# Refining a nanobody against a GIN domain-containing protein

Our target is a GIN domain-containing protein from Acinetobacter junii.

Target sequence: GYYLSMILFCMLAAGNINLSGRIKNVDAKLSGTGTINLKNLICDIATLKLSGVGTIKSHVIESVTAKVSGVGDIKIYGNPIERNVSKSGLGKIKFK

Starting nanobody, numbered sequentially along the chain: QVQLVESGGGLVQPGGSLRLSCVDSRSLSSYEQMNWYRQAPGKERELVAALLSDGGAIYADSVKGRFTISRDNAKNTVYLQMRDLKPEDTAVYYCNLIDRRTGRETPWGQGTQVTVSS

Modelled complex:
Amino acid sequence: GYYLSMILFCMLAAGNINLSGRIKNVDAKLSGTGTINLKNLICDIATLKLSGVGTIKSHVIESVTAKVSGVGDIKIYGNPIERNVSKSGLGKIKFK
Amino acid sequence: QVQLVESGGGLVQPGGSLRLSCVDSRSLSSYEQMNWYRQAPGKERELVAALLSDGGAIYADSVKGRFTISRDNAKNTVYLQMRDLKPEDTAVYYCNLIDRRTGRETPWGQGTQVTVSS
Repeated sequence: GYYLSMILFCMLAAGNINLSGRIKNVDAKLSGTGTINLKNLICDIATLKLSGVGTIKSHVIESVTAKVSGVGDIKIYGNPIERNVSKSGLGKIKFK
Repeated sequence: QVQLVESGGGLVQPGGSLRLSCVDSRSLSSYEQMNWYRQAPGKERELVAALLSDGGAIYADSVKGRFTISRDNAKNTVYLQMRDLKPEDTAVYYCNLIDRRTGRETPWGQGTQVTVSS
């Protein structure tokens, strides 16, 4: 089946992550250079941290916590109800 | 300290199969998540498969239906069963585990070369 009840951890120092499906929780950290593309991985709750250079895309339907302290964008799809965002770098947090 | 050893790579024809192994010195219960990555020449490293603590598995679209990630706790081994191999699967394959206590990934090993060529 496609239902996963636990947390997917995505940690990227260099390279690319591109996943699809359905999961309950996502914890994604981009600390180097690259792309974490979870646009087609629908999750309920996500924690997204961009401290490096690049892009994080995530589809979140309930709650997202997102922080940009590096350079680049976090793009959040799914119109989550709860939104906790902070920015201390040159990037943007965008809701699509 | 932590030493992951990948093995099982080799030269195979298109359509063939290989099973990669990743052996760790510590019990697999020490890890929250087990991953396989690959890196082809001239390309960035990419995540291929992730095995979650509840036994669920997530795959890159390019390998869904062809690759299966699994584990054997008694042998402290994570597997990647690869079927219907294609030339674009040619790469060095690396396993990488996420420590349950620290949340950090294990250091990269040397990997194991998979070459798919007619």

Every structure and binding effect here is a model's educated guess, and none is measured.

## 1. Positions 54 and 56

Carrying Asp54→Ser and Gly56→Lys, the binder is predicted to attach far less firmly than our first baseline, the starting design. Both swaps sit in CDR2. Asp54 normally hydrogen-bonds to the backbone of target Ser5 and rests against target Met6, while Gly56 has no steady partner. The variant finds no reliable pose, so we cannot tell which swap matters.

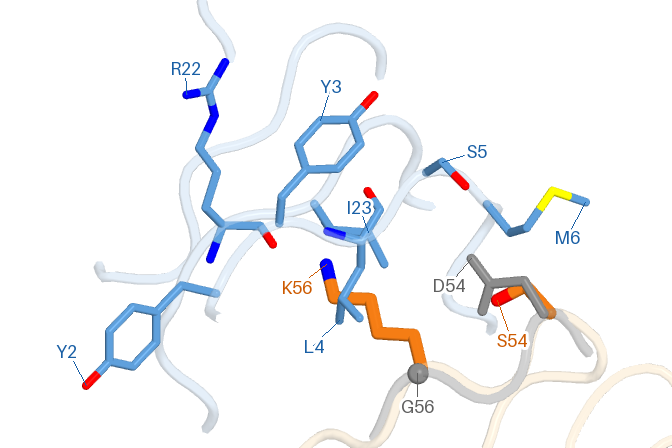
Asp54→Ser and Gly56→Lys on the baseline's pose near target Ser5 and Met6, with old side chains gray, new ones orange and target residues blue. Each close-up shows one of several predicted models, with close polar atoms joined by dashes; the text goes by what most predictions agree on, which may be fewer bonds.

## 2. Positions 53 and 105

When Ser53→Thr and Glu105→Trp are applied, the model expects binding to weaken. In CDR3, Trp105 keeps glutamate's contact with target Met11 and adds Leu12. In CDR2, Thr53 grazes target Met6, which binder Leu52 now meets too. These added contacts don't explain the loss, and the baseline stands.

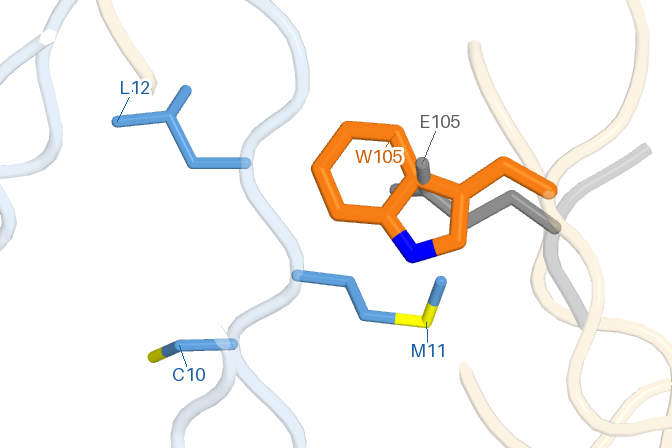
Glu105→Trp beside target Met11 and Leu12.

## 3. Positions 52, 104 and 105

The Leu52→Tyr, Arg104→Lys and Glu105→Met form is predicted to grip far less tightly. In the baseline, Leu52 lies against target Leu8 and Glu105 against target Met11, while Arg104 has no lasting contact. Tyrosine's rigid ring may fit poorly at 52, but without a trustworthy pose that remains a guess.

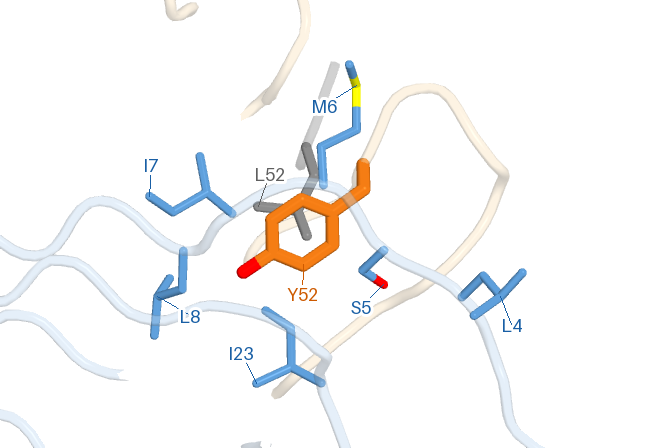
Leu52→Tyr near target Ile7, Leu8 and Ile23.

## 4. Positions 58 and 103

Per the model, Ile58→Trp with Gly103→Tyr probably impairs recognition severely. Ile58, in CDR2, nestles against target Leu8 and Leu19, and Gly103, in CDR3, only brushes target Met11. Both swaps add bulk, perhaps too much, and no convincing complex emerges.

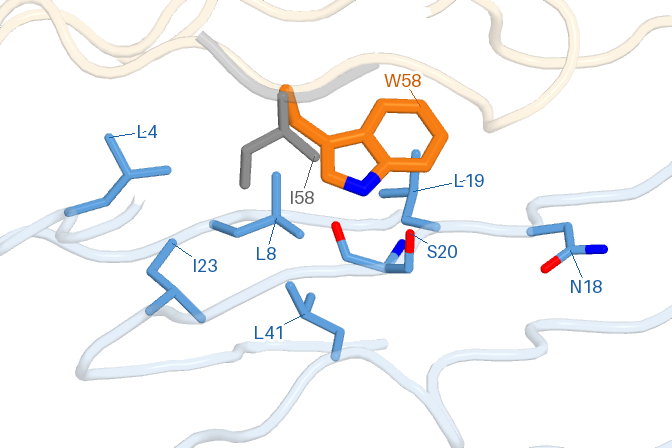
Ile58→Trp on the baseline's pose near target Leu8, Leu19 and Leu41.

## 5. Positions 52, 58 and 105

What Leu52→Met, Ile58→Leu and Glu105→Gln do to predicted binding is strengthen it. Met52 stays on target Leu8. Leu58 keeps target Leu8 and Leu19 and also reaches Leu41, perhaps because leucine branches farther from the backbone. Gln105 still lies against target Met11, and its amide can donate the new hydrogen bond to that residue's backbone. The three share the credit and enter the baseline together.

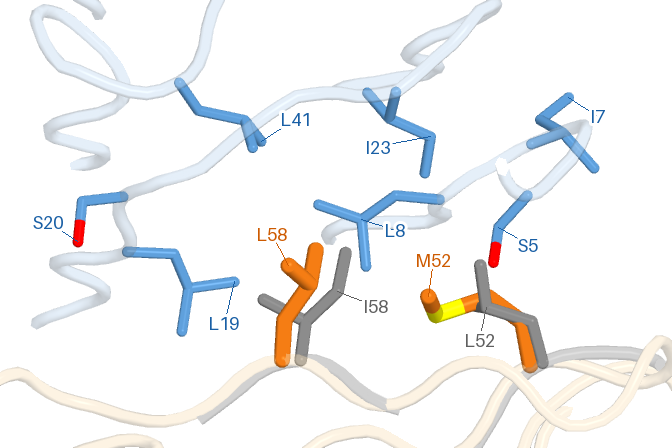
Ile58→Leu and Leu52→Met among target Leu8, Leu19 and Leu41.

## 6. Positions 32 and 59

The short version for Glu32→Leu with Tyr59→Leu: likely better binding, says the model. Position 32, in CDR1, touches target Phe9 before and after, and leucine plausibly suits that nonpolar ring better than a charged group does. In CDR2, Tyr59 skims target Asn18, Leu19 and Ser20, whereas Leu59 skims only Leu19. Binder Met52 also picks up target Ile7. We carry both swaps forward.

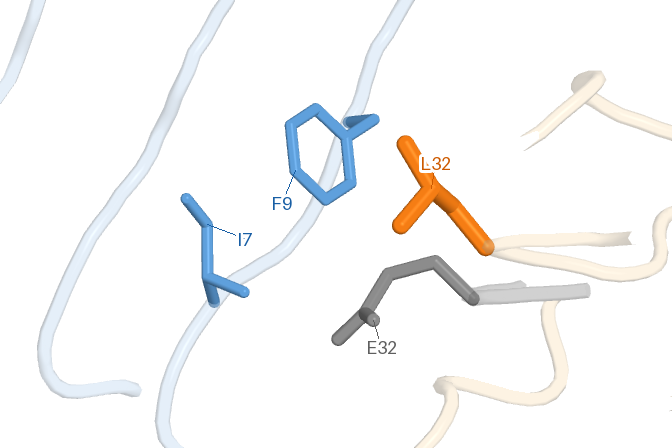
Glu32→Leu beside target Ile7 and Phe9.

## 7. Positions 54, 58 and 105

Carrying Asp54→Tyr, Leu58→Asp and Gln105→Asp, the binder is expected to attach far less firmly. It has no dependable pose. The swaps remove side chains that hydrogen-bond to the backbones of target Met6 and Met11. They also put a charge where Leu58 meets the target's leucines, and burying an unpaired charge is usually costly.

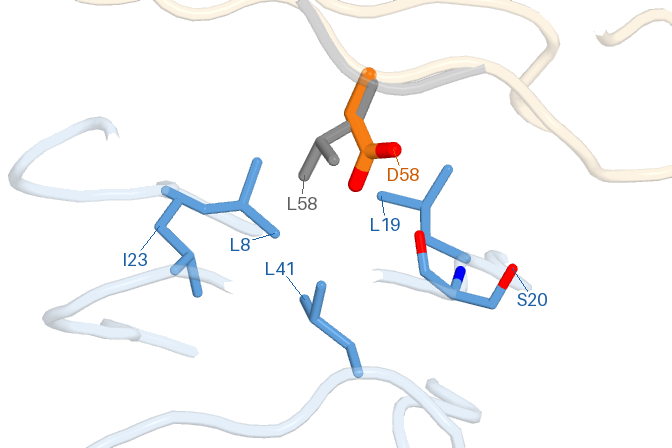
Leu58→Asp on the baseline's pose near target Leu8, Leu19 and Leu41.

## 8. Positions 54, 56 and 98

When Asp54→Asn, Gly56→Asp and Ile98→Pro are applied, predicted binding weakens sharply. Asn54 bonds to the backbone of target Ser5 instead of Met6, and Asp56 lacks even glycine's light touch on Ser5. In CDR3, Pro98 keeps target Met11 but gives up Phe9, while binder Met52 loses target Ile7. That thinner hydrophobic contact may explain the drop.

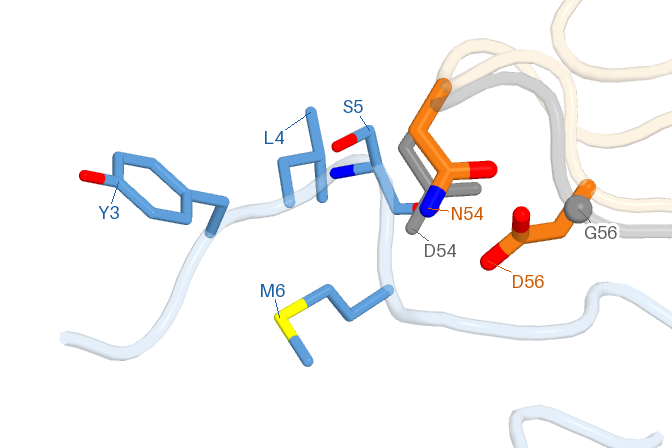
Asp54→Asn and Gly56→Asp near target Ser5 and Met6.

## 9. Positions 52, 58 and 98

The Met52→Phe, Leu58→Phe and Ile98→His form grips far less tightly in the prediction. Baseline Met52 spans target Ser5, Ile7, Leu8 and Ile23, Leu58 shares Leu8, and Ile98 bridges target Phe9 and Met11. Rings may be hard to accommodate at all these sites at once, though the pose is too uncertain to show it.

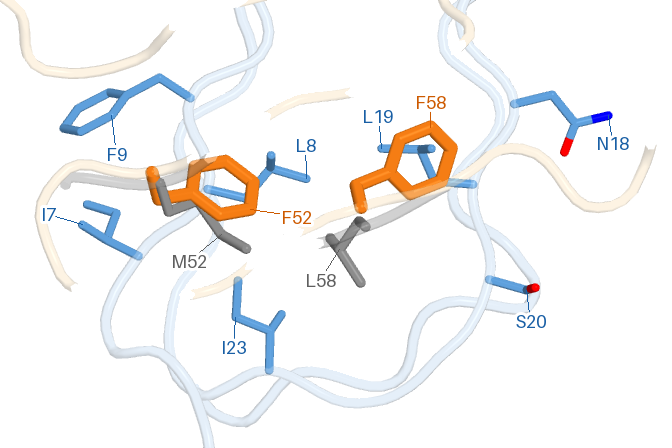
Met52→Phe and Leu58→Phe on the baseline's pose near target Ile7, Leu8 and Leu19.

## 10. Positions 56 and 58

Per the model, Gly56→Arg with Leu58→Gly probably does heavy damage to recognition. Glycine leaves no side chain to cover target Leu8, Leu19 and Leu41, and arginine adds bulk and charge near target Ser5. Either could be why the binder fails to settle on a pose.

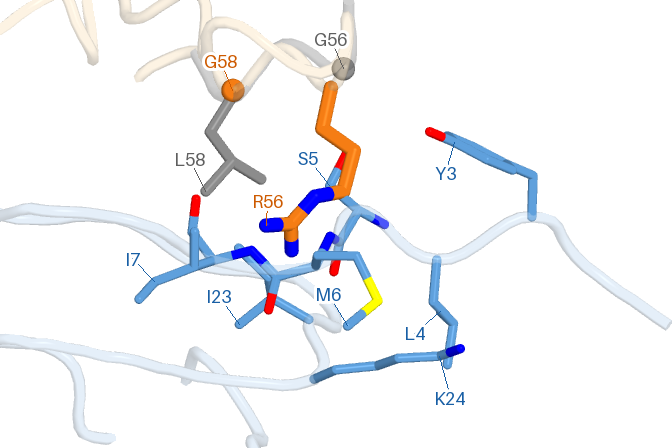
Leu58→Gly and Gly56→Arg on the baseline's pose near target Ser5 and Ile23.

## 11. Positions 32 and 105

What Leu32→Ile and Gln105→Glu do to predicted binding is leave it about as is. Ile32 still meets target Phe9. Glu105 stays against target Met11 but loses the backbone hydrogen bond, which suggests that bond is dispensable. We keep the baseline.

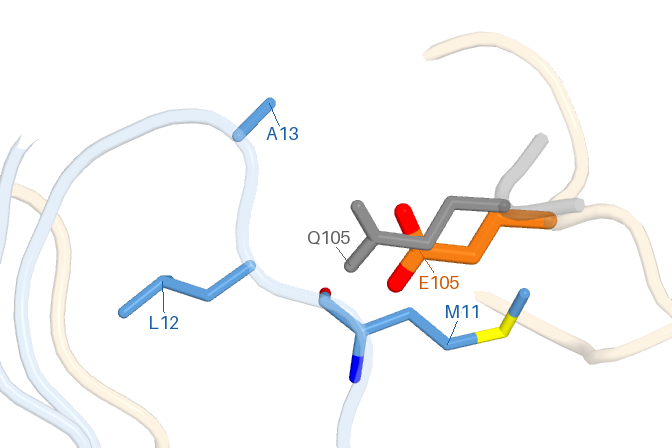
Gln105→Glu beside target Met11 and Leu12.

## 12. Positions 34, 52 and 59

The short version for Met34→Phe, Met52→Tyr and Leu59→Tyr: a forecast of much worse binding. No credible pose appears. Met34, in CDR1, has no steady target contact, and tyrosine at 59 is tolerated in earlier designs. That casts suspicion on replacing flexible Met52 beside target Ile7 and Leu8, although Phe34 could also disturb the nanobody's core.

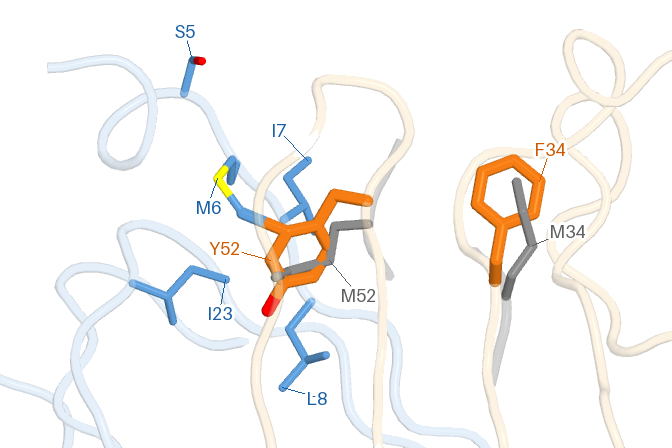
Met52→Tyr and Met34→Phe, with target Ile7, Leu8 and Ile23.

## 13. Positions 98, 103 and 105

Carrying Ile98→Leu, Gly103→Met and Gln105→Leu, the binder is predicted to attach more firmly. Leu98 still bridges target Phe9 and Met11. Met103 settles against Phe9, where glycine only grazes Met11. Leu105 gives up the hydrogen bond but stays on Met11. Together they plausibly give this greasy stretch of target strand a better nonpolar cover, and all three join the baseline.

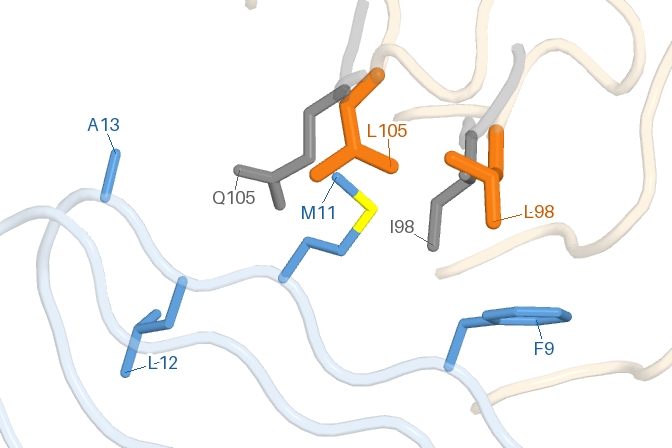
Ile98→Leu and Gln105→Leu beside target Phe9 and Met11.

## 14. Positions 54, 58 and 105

When Asp54→Phe, Leu58→Ile and Leu105→Ile are applied, the model expects a weaker hold. Phe54 lies against target Tyr2, Ser5 and Met6 but cannot make aspartate's hydrogen bonds. Ile105 nearly lets go of target Met11, and binder Met52 loses target Ser5 and Ile7. Ile58 adds target Ile23, and binder Leu32 adds target Leu4 and Ser5, apparently without making up the difference.

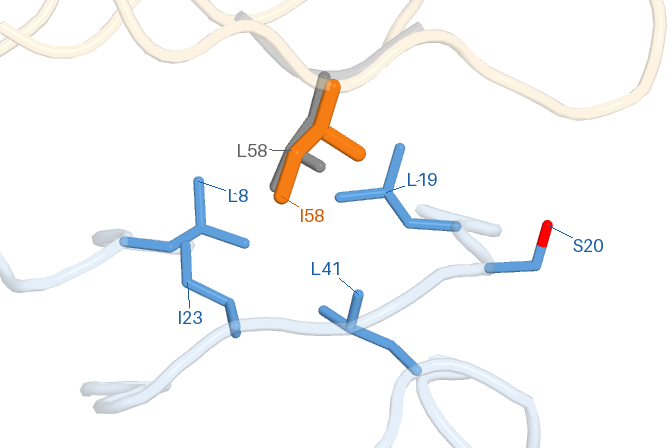
Leu58→Ile among target Leu8, Leu19, Ile23 and Leu41.

## 15. Positions 54, 58 and 103

The Asp54→Ser, Leu58→Ile and Met103→Gly form is predicted to grip far less tightly. Ser54 loses the hydrogen bonds and merely brushes target Met6. Ile58 trades target Leu41 for Ile23, Gly103 abandons target Phe9, and binder Met52 slips off target Ser5. Polar and hydrophobic contacts erode together, so we cannot single out a cause.

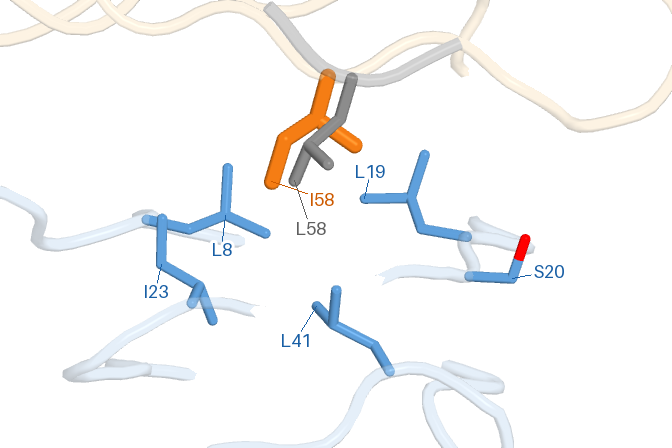
Leu58→Ile with target Leu8, Leu19, Ile23 and Leu41.

## 16. Positions 54, 55 and 58

Per the model, Asp54→Met, Gly55→Arg and Leu58→Phe probably impair recognition greatly. Met54 leaves target Ser5 and Met6 for Tyr2, which Arg55 just grazes. Binder Met52 gains target Met6 but loses Ser5 and Ile7. Notice that Phe58 keeps leucine's partners and adds target Ile23, so a ring can fit there. The trouble may lie in the lost hydrogen bonds at 54.

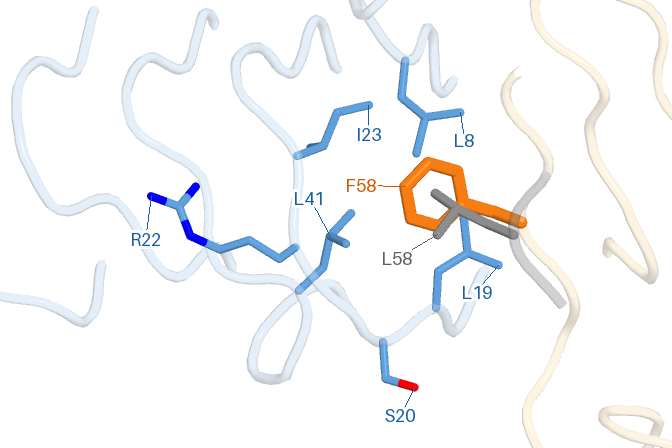
Leu58→Phe among target Leu8, Leu19, Ile23 and Leu41.

## 17. Positions 54, 56 and 58

What Asp54→Arg, Gly56→Lys and Leu58→Tyr do to predicted binding is weaken it drastically. Long, positive side chains replace the small residues beside target Ser5, and a hydroxyl-bearing ring replaces the leucine facing target Leu8 and Leu41. With no clear pose, we cannot separate their effects.

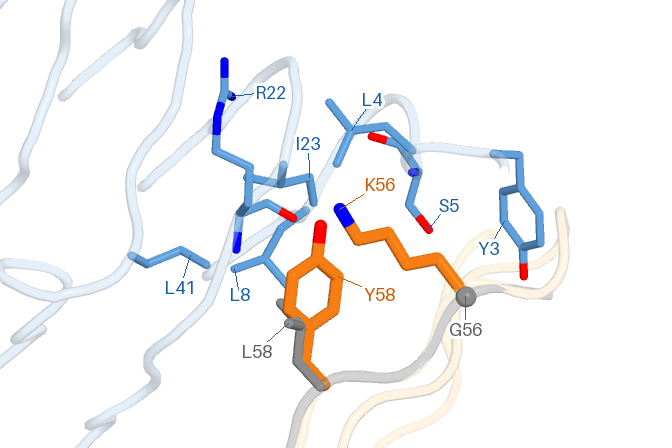
Leu58→Tyr and Gly56→Lys on the baseline's pose near target Ser5, Leu8 and Leu41.

## 18. Positions 33 and 59

The short version for Gln33→Trp with Leu59→Ile: likely much worse binding, by prediction. Gln33, in CDR1, both leans on target Phe9 and hydrogen-bonds to its backbone, while Leu59 hardly reaches target Leu19. Tryptophan seems the likelier disruption, but the swaps come together and yield no reliable pose.

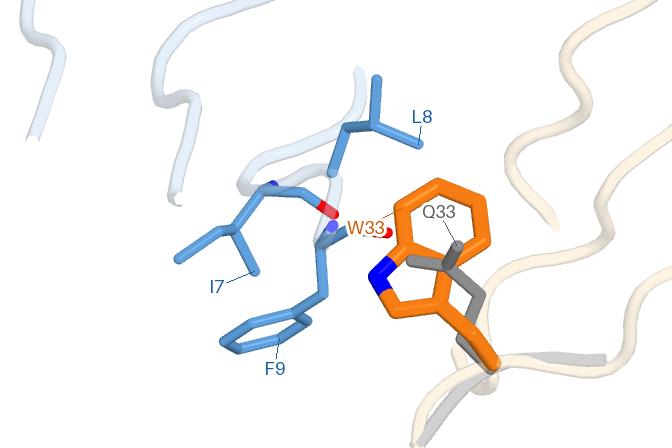
Gln33→Trp on the baseline's pose beside target Leu8 and Phe9.

## 19. Positions 32, 54 and 58

Carrying Leu32→Val, Asp54→Phe and Leu58→Gln, the binder is expected to attach far less firmly. Valine offers target Phe9 a shorter side chain, and glutamine brings a polar amide to the target's leucine cluster. Phe54 appears in variant 14 with a pose intact, so the other swaps probably contribute to this variant's lack of one.

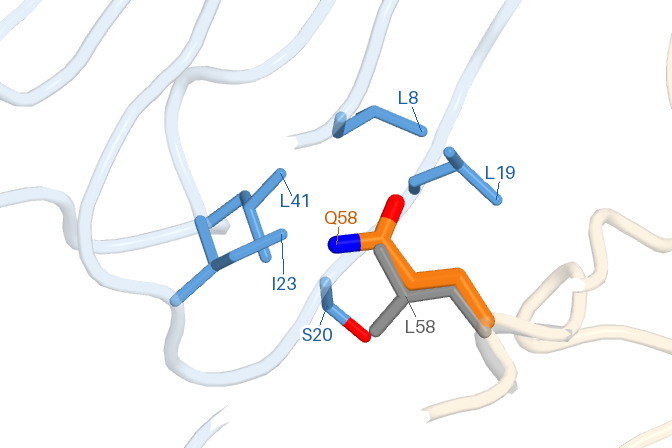
Leu58→Gln on the baseline's pose near target Leu8, Leu19 and Leu41.

## What this target asks of a binder

Our best design is variant 13, which also carries the swaps from variants 5 and 6. Its modelled interface is confident, and its predicted binding is far better than the start's.

Final sequence: QVQLVESGGGLVQPGGSLRLSCVDSRSLSSYLQMNWYRQAPGKERELVAALMSDGGALLADSVKGRFTISRDNAKNTVYLQMRDLKPEDTAVYYCNLLDRRTMRLTPWGQGTQVTVSS

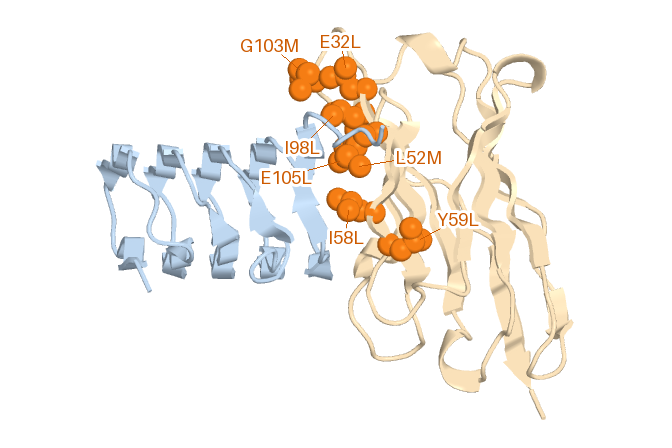
The final complex, with the target pale blue, the binder pale orange and side chains that differ from the start as orange spheres.

The predictions favor aliphatic side chains over the target's hydrophobic strands. Binder Leu32, Leu98, Met103 and Leu105 cover target Phe9 and Met11, with isoleucine apparently acceptable at 32. Binder Met52 spreads across target Ile7, Leu8 and Ile23, and Leu58 meets target Leu8, Leu19 and Leu41.

They also favor keeping the polar anchors: binder Gln33 on the backbone of target Phe9, and binder Asp54 on target Ser5 and Met6. The framework contributes too, though no variant tests it. Its Glu44, Arg45 and Leu47 hydrogen-bond to target Asn16, its Leu47 also rests on target Ile17 and Leu19, and its Asp61 and Lys64 bond to target Ser20.

Every variant that replaces Asp54 or Gly56, puts a ring at 52, or makes 58 aromatic, polar or glycine is predicted to bind worse. Those swaps always come with others, so they are cautions rather than isolated causes. On this target, the predictions favor well-fitted leucines and methionines around preserved hydrogen bonds over simply adding bulk.